# Shaping a nanobody against the BrnT toxin

A lone phenylalanine sits among valines and isoleucines on the strands of this site, bordered by helices and loops. The target is a bacterial BrnT family toxin, and the binder is a nanobody. Every structure here, and every gain, loss or tie, is a computational estimate rather than a measurement.

Target: MKIEKVVIPAGIENKIESKHNVRVNEIRQALINEPRIRFAEKGNVKGNDVYVAFGRTFGGRYLSVFFVYKPENKTGIVISARDMTKKERKAYGKK

Starting nanobody: QVQLQESGGGLEQPGGSLRLSCATSGVTVGDLFVGWYRQAPGKQRELVATFFSPSFTDYADFVEGRFTISRDNAKNTVYLQMNGLRPEDTAVYYCHAEDLALVRGPVYNYWGQGTQVTVSS

Backbone model:
């Protein structure tokens, strides 16, 4: 999977900041800093399958970033982001 | 062009219920990231609920489990079921959508005209 463009809808940005205290630039950093990407959930509308990127901000914060991938324009559309769980951080660290 | 039309507002008693509808046209509703916002007189517009899928649905803290957002793809409609209404829920409620298809250039979000919800004291 190659992501050339990242879109964060304004409603999602507001929700992520208020509920998880995650900033847009932290989301972008997690997506470029050695992310591990996995399938998360099958969409119930074609083209809306959800993936998760496990990544680390430059400040050392470990994030799980959930996104829909649009392969026709290589775009990731962020729908949620939060801190990794303990299990996710352990898996990310194993390389 | 994408159009959003809200309906279902009205006057209700404290503890009552209302169901708001947002009919969408010009796009498949499944291609939209949708939400409900509200604005009381003299206040800033504030987020009430967002919906992408059943697993990616969120509510503002003040909702406190009283409202439910949902989407009916067959009817191309988004709903807000409002239960346990309070006087402080009095506001104009707006449907909002962002187009996830990314095909319309710089215009990615749309607003309805709003529907008034009034909860008497």
């Amino acid at each position: 999977m190659k992501i050339e463009k990242v879109v964060i809808p304004a409603g999602i940005e507001n929700k992520i900041e208020s509920k998880h205290n995650v900033r847009v630039n932290e989301i972008r950093q997690a997506l470029i800093n050695e992310p591990r990407i996995r399938f998360a959930e099958k969409g119930n509308v074609k083209g809306n399958d959800v993936y998760v990127a496990f990544g680390r901000t430059f400040g050392g914060r470990y994030l799980s970033v959930f996104f829909v991938y649009k392969p026709e324009n290589k775009t990731g559309i962020v729908i949620s982001a939060r801190d990794m769980t303990k299990k996710e951080r352990k898996a990310y660290g194993k390389k | 062009q994408v159009q959003l039309q809200e309906s279902g507002g009205g006057l209700e008693q404290p503890g009552g219920s209302l169901r708001l509808s947002c009919a969408t046209s010009g796009v498949t509703v499944g291609d939209l990231f949708v939400g409900w916002y509200r604005q009381a007189p003299g206040k800033q517009r504030e987020l009430v609920a967002t919906f992408f899928s059943p697993s990616f649905t969120d509510y503002a803290d003040f909702v406190e489990g009283r409202f439910t957002i949902s989407r009916d793809n067959a009817k191309n409609t988004v709903y807000l079921q409002m239960n346990g209404l309070r006087p402080e829920d009095t506001a104009v409620y707006y449907c909002h959508a962002e187009d996830l298809a990314l095909v319309r250039g710089p215009v990615y979000n749309y607003w309805g005209q709003g529907t008034q919800v009034t909860v008497s004291s």

Numbering is sequential along each chain, not an antibody scheme. Each round changes the reference, meaning the best nanobody so far. Residues belong to the nanobody unless marked as the target's.

## The CDR loops at the strands and helices

Q: What does F52->N/S53->D/L100->E do to the starting design?

A: It is predicted to be strongly deleterious and yields no reliable pose. F52 lies against target V68 and I79, L100 against target I77, and S53 near target E41. Polar groups may suit those greasy strand residues poorly, and aspartate could repel the glutamate.

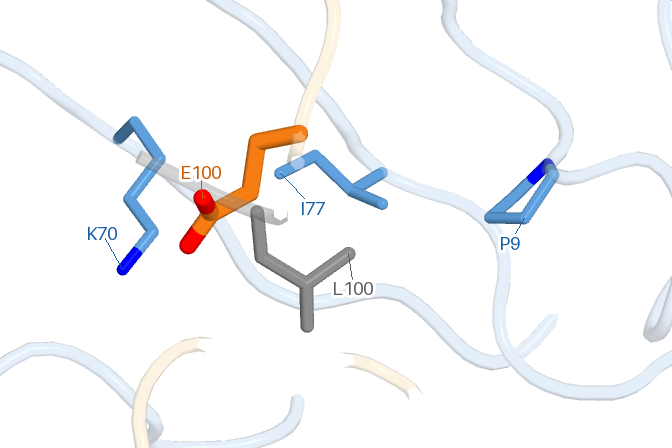
L100->E laid onto the earlier pose near P9, K70 and I77, with the old side chain gray, the new orange and the target blue. In every panel, a dashed line is a polar contact in that particular model; only those that persist from model to model count as bonds in the text.

Q: How does F33->Y/Y59->F/E98->K fare?

A: It comes out far behind in the prediction, with its placement uncertain. F33 originally touches target I12, while E98 hydrogen-bonds to the backbone of target A10 and G11. Lysine cannot accept such bonds, though its share of the loss is unknown.

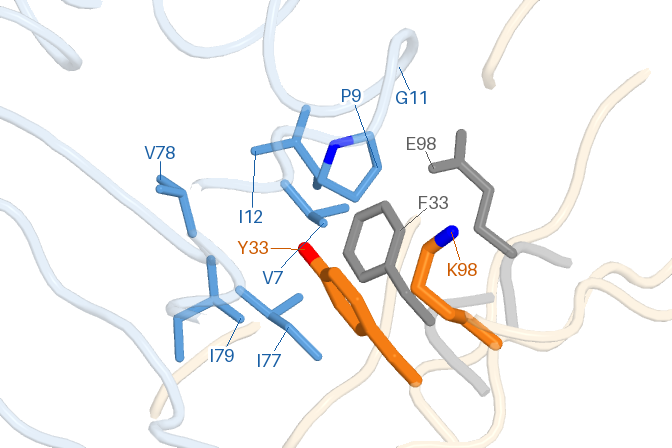
F33->Y/E98->K near target P9, G11, I12 and I79.

Q: And F33->R/P54->V/F56->Y/Y59->L?

A: The set is predicted to be strongly deleterious, and the model cannot settle on a complex. Arginine puts charge where F33 meets target I12. Tyrosine adds a hydroxyl to a ring nestled among target E41, V50, F66, I79 and S80. Either could disturb the packing.

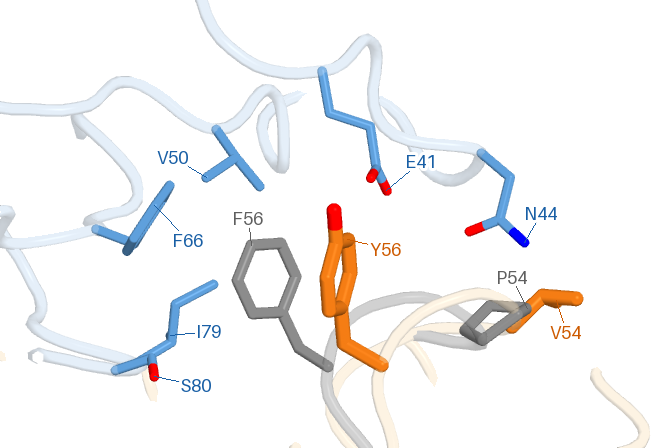
F56->Y/P54->V laid onto the earlier pose near target E41, V50, F66 and I79.

Q: What about F52->R alone?

A: It comes out behind in the prediction. No dependable pose emerges, but the single change suggests that target V68 and I79 prefer a hydrophobic ring to a charged chain. The starting design remains the reference.

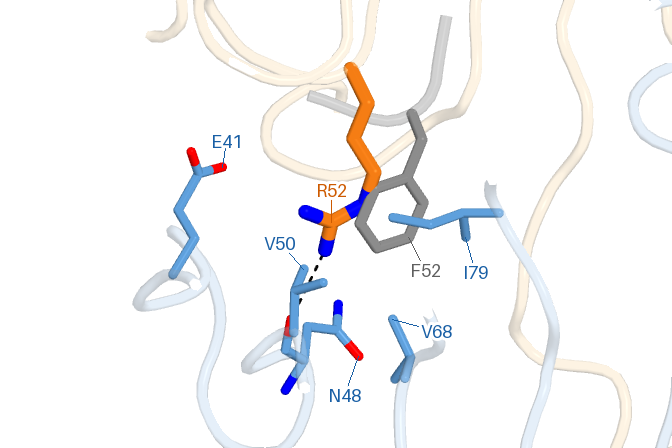
F52->R near target V50, V68 and I79.

Q: What follows from D31->N/F33->M/E98->Y?

A: The combination is predicted to be beneficial and becomes the reference. In CDR1, flexible M33 reaches target I79 as well as I12, and N31 grazes target V45 and N48. In CDR3, Y98 keeps the contact with target P9 but gives up the glutamate's backbone bonds. No one change can be credited.

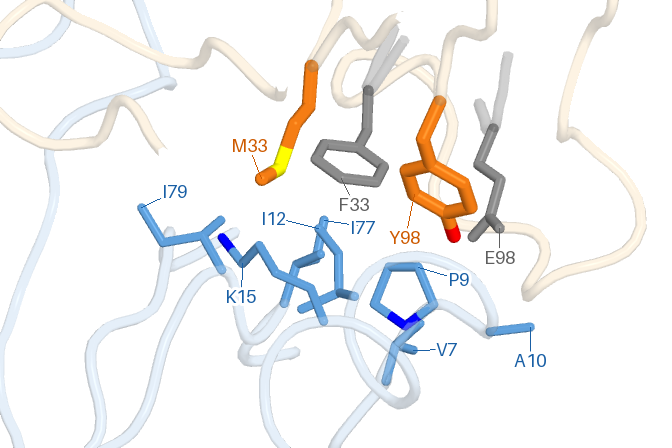
E98->Y/F33->M near target P9, I12 and I79.

## Along CDR3

Q: What is the effect of A101->R?

A: It comes out ahead in the prediction and is kept. Alanine only brushes target K70, and arginine has no lasting partner. Y98 gains contact with target V7, so the benefit may be indirect.

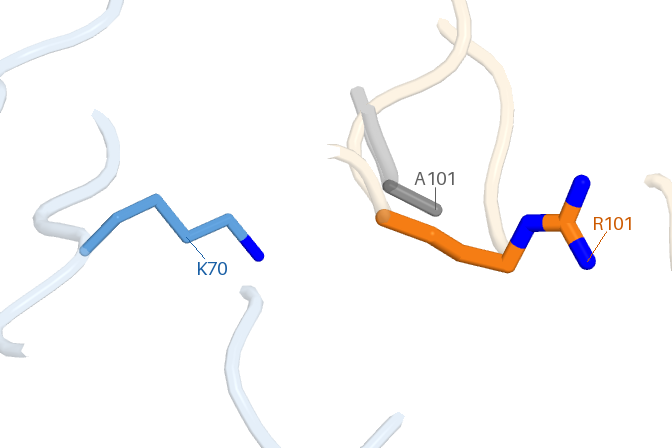
A101->R near target K70.

Q: How does P106->K compare?

A: It is predicted to be strongly beneficial and joins the reference. Neither residue holds on to the target. Y98 trades target V7 and I77 for packing and a backbone hydrogen bond at target G11, while G30's backbone bonds to target N48. Removing proline may let the loop settle differently, but the contacts do not explain so large a gain.

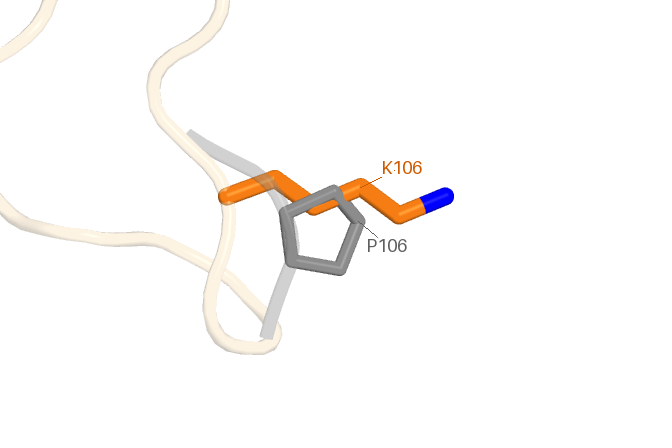
P106->K, with no target residue close enough to draw.

Q: What happens with F52->A/D58->G/L102->W/G105->Y?

A: This design falls far behind in the prediction and lacks a trustworthy pose. It removes the ring covering target V50, V68 and I79, along with the salt bridge to target K15. It also adds bulk where L102 and G105 already meet the target.

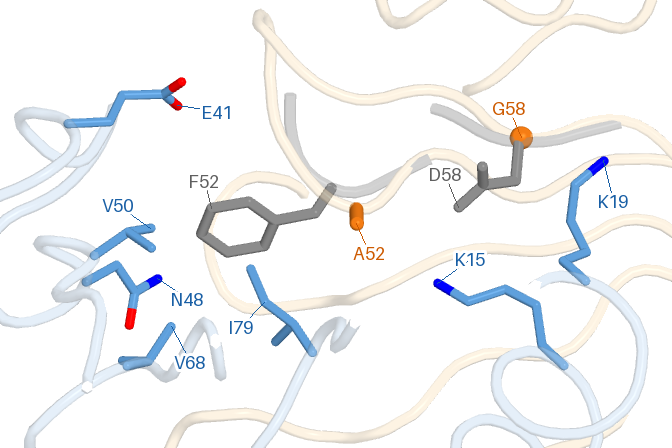
F52->A/D58->G laid onto the earlier pose near target K15, V50, V68 and I79.

Q: And with D58->Y/Y98->K/L102->Q/V107->M?

A: The result is predicted to be strongly deleterious. Y58 bonds to target S80 but forfeits the salt bridge. K98 loses target G11 and I12, Q102 lets go of target K70, N73, T75 and I77, and M107 loses target V7. The new bond apparently cannot repay these losses.

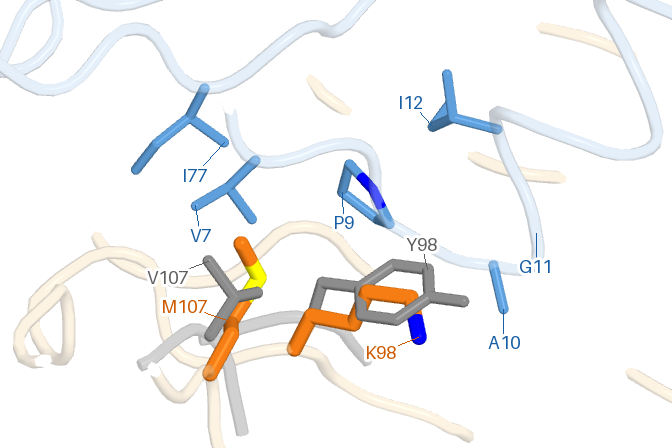
Y98->K/V107->M near target V7, P9, G11 and I12.

Q: Where does L100->W land?

A: It comes out behind in the prediction, so leucine stays. Tryptophan keeps the backbone bond to target K70 and adds packing on target P9, I12, V68, I77 and I79. However, M33 loses target I79 and Y98 stops packing on target G11, suggesting that the large ring crowds its neighbours.

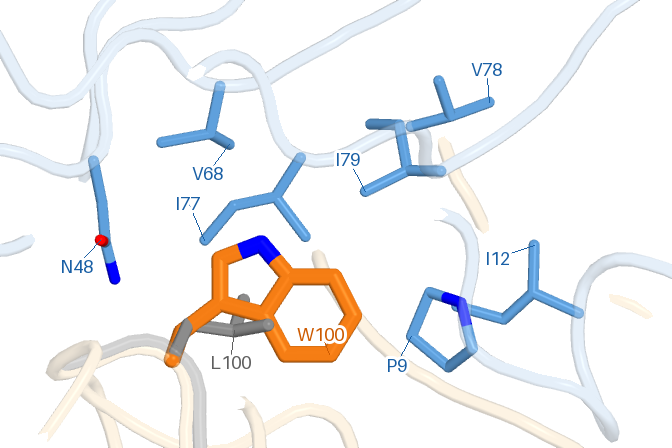
L100->W near target P9, I12, V68, I77 and I79.

## CDR2 and the surrounding contacts

Q: What comes of F52->W/S55->L/D58->E/Y59->F?

A: The set is predicted to be beneficial and becomes the reference. W52 retains the hydrophobic strand contacts and extends to target N48. The longer E58 keeps the salt bridge to target K15 and hydrogen-bonds to target H20. L55 rests against target E41 instead of bonding to it, and F59 preserves a backbone bond to target K19. Greater reach at 52 and 58 is a plausible, unisolated cause.

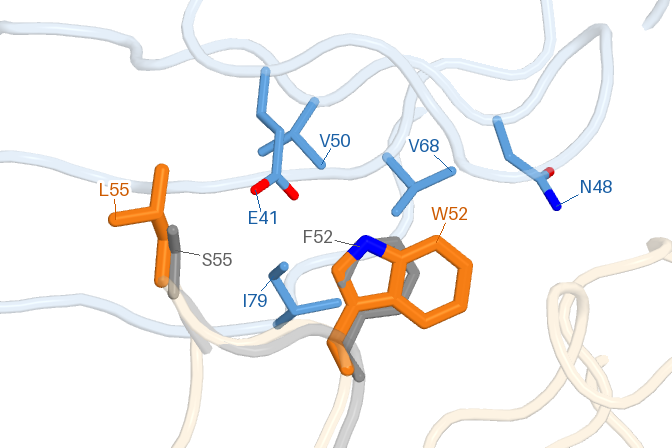
F52->W/S55->L near target E41, N48, V50, V68 and I79.

Q: How does G30->W/F56->N/Y98->A do?

A: It ends far behind in the prediction. W30 gains packing on target N44 and V45, but N56 abandons target V50 and F66, and A98 scarcely reaches target P9. Losing both aromatic rings probably outweighs the new loop contacts.

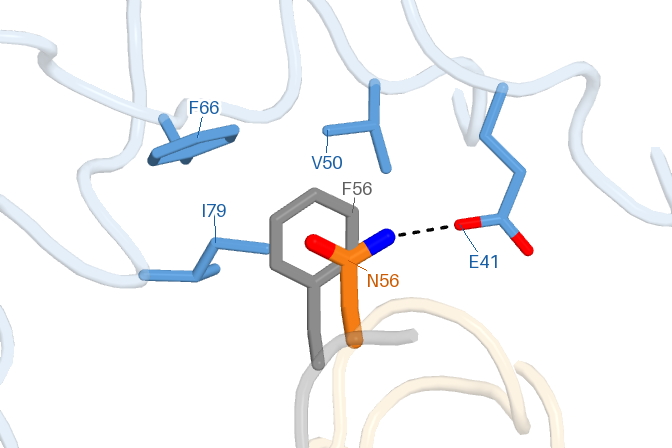
F56->N near target E41, V50, F66 and I79.

Q: Does L55->V matter?

A: It is predicted to be neutral, and the reference stands. The smaller valine still leans on target E41, while bonding around target N44 rearranges.

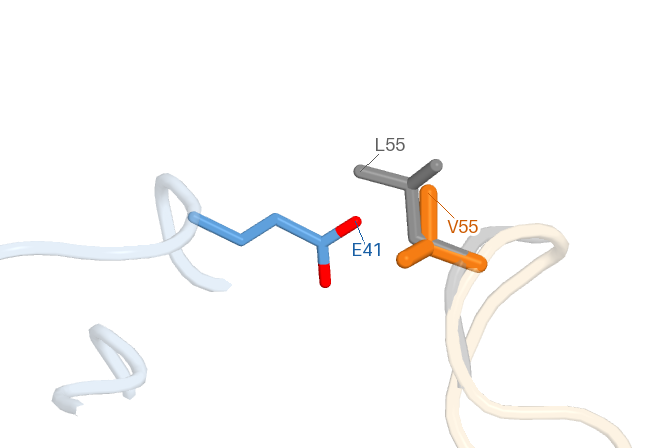
L55->V beside target E41.

Q: What about L55->S?

A: This comes out level in the prediction, and leucine is retained. Serine recovers its hydrogen bond to target E41. Bonding and packing seem interchangeable here, so the earlier CDR2 gain likely comes from the other changes.

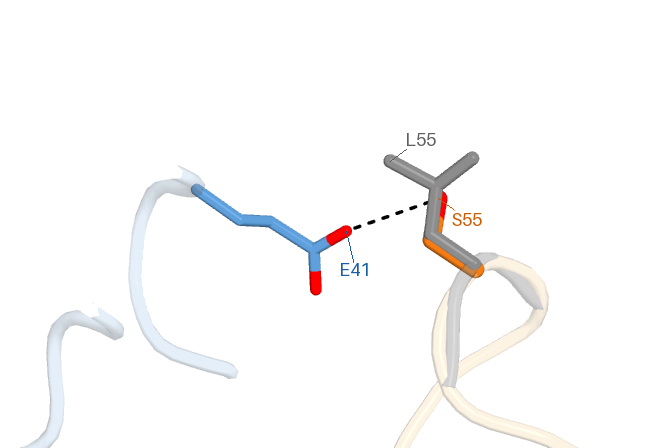
L55->S beside target E41.

Q: What does S53->Y/L55->H/L102->N bring?

A: It is predicted to be strongly deleterious. Y53 swaps serine's bond to target E41 for packing on target G43, V50, V68 and I79, possibly competing with W52, which loses target N48. H55 bonds to target E41, but N102, like the earlier glutamine, loses leucine's contacts. L47 and T50 also leave target K15.

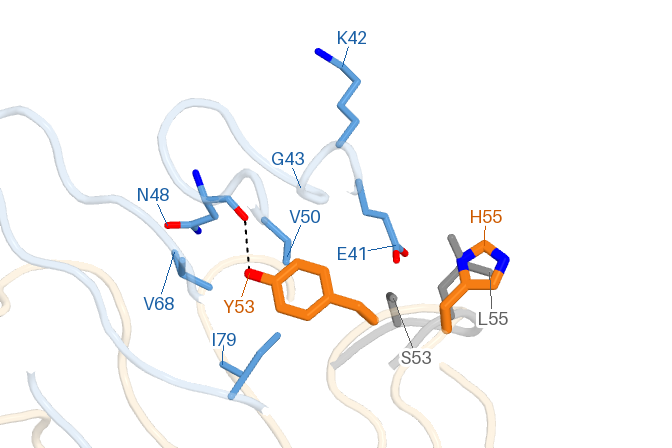
S53->Y/L55->H near target E41, G43, V50, V68 and I79.

## The CDR3 backbone and charged positions

Q: How does G105->A turn out?

A: The change is predicted to be neutral and is not kept. The hydrogen bond to target K5 uses the backbone and survives the added methyl group.

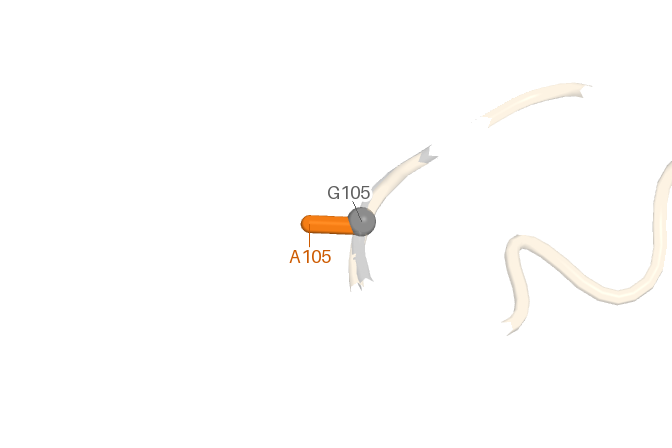
G105->A, with no target residue close enough to draw.

Q: What is the outcome of E58->Q/R101->D/G105->D?

A: It comes out far behind in the prediction, without a credible pose. Glutamine cannot form the salt bridge to target K15, and CDR3 becomes more acidic. These effects cannot be separated.

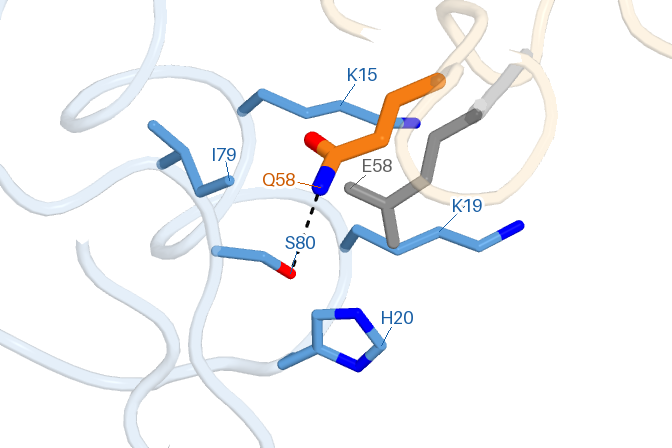
E58->Q near target K15, K19 and H20.

## What the target wants

The best design overall is the reference formed by F52->W/S55->L/D58->E/Y59->F, which also carries D31->N/F33->M/E98->Y, A101->R and P106->K. It is far ahead of the start in the prediction, with a confidently modelled interface.

Final nanobody: QVQLQESGGGLEQPGGSLRLSCATSGVTVGNLMVGWYRQAPGKQRELVATFWSPLFTEFADFVEGRFTISRDNAKNTVYLQMNGLRPEDTAVYYCHAYDLRLVRGKVYNYWGQGTQVTVSS

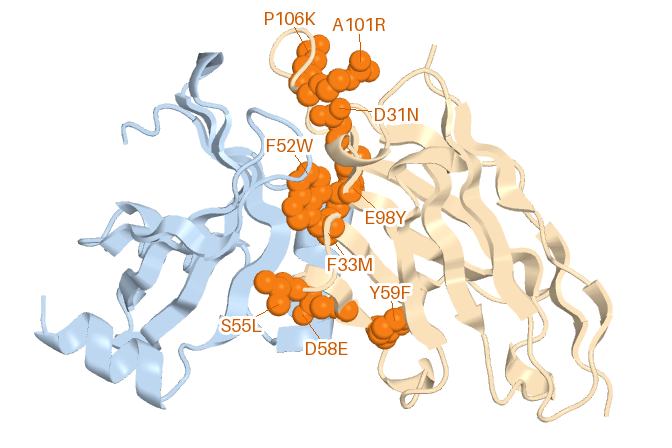
The whole final complex, with the target pale blue, the nanobody pale orange and side chains that differ from the start as orange spheres.

The predictions favor hydrophobic cover for the target's strands: aromatic rings at 52 and 56 over target V50, F66, V68 and I79, with M33 bridging target I12 and I79. In CDR3 they favor Y98 against target P9, G11 and I12, and leucines at 100 and 102 around target I77.

At the edges, they favor an acid at 58 for target K15, while framework D61 pairs with target K19 and small S53 bonds to target E41. R101 and K106 are predicted to help without steady contact. Position 55 accepts serine, valine or leucine, and 105 accepts glycine or alanine.

The clearest things to avoid are arginine at 52 and tryptophan at 100, each predicted to be deleterious alone. Shrinking the aromatic rings, making 102 polar or removing the acid at 58 also looks unfavorable, though that evidence comes only from combined changes.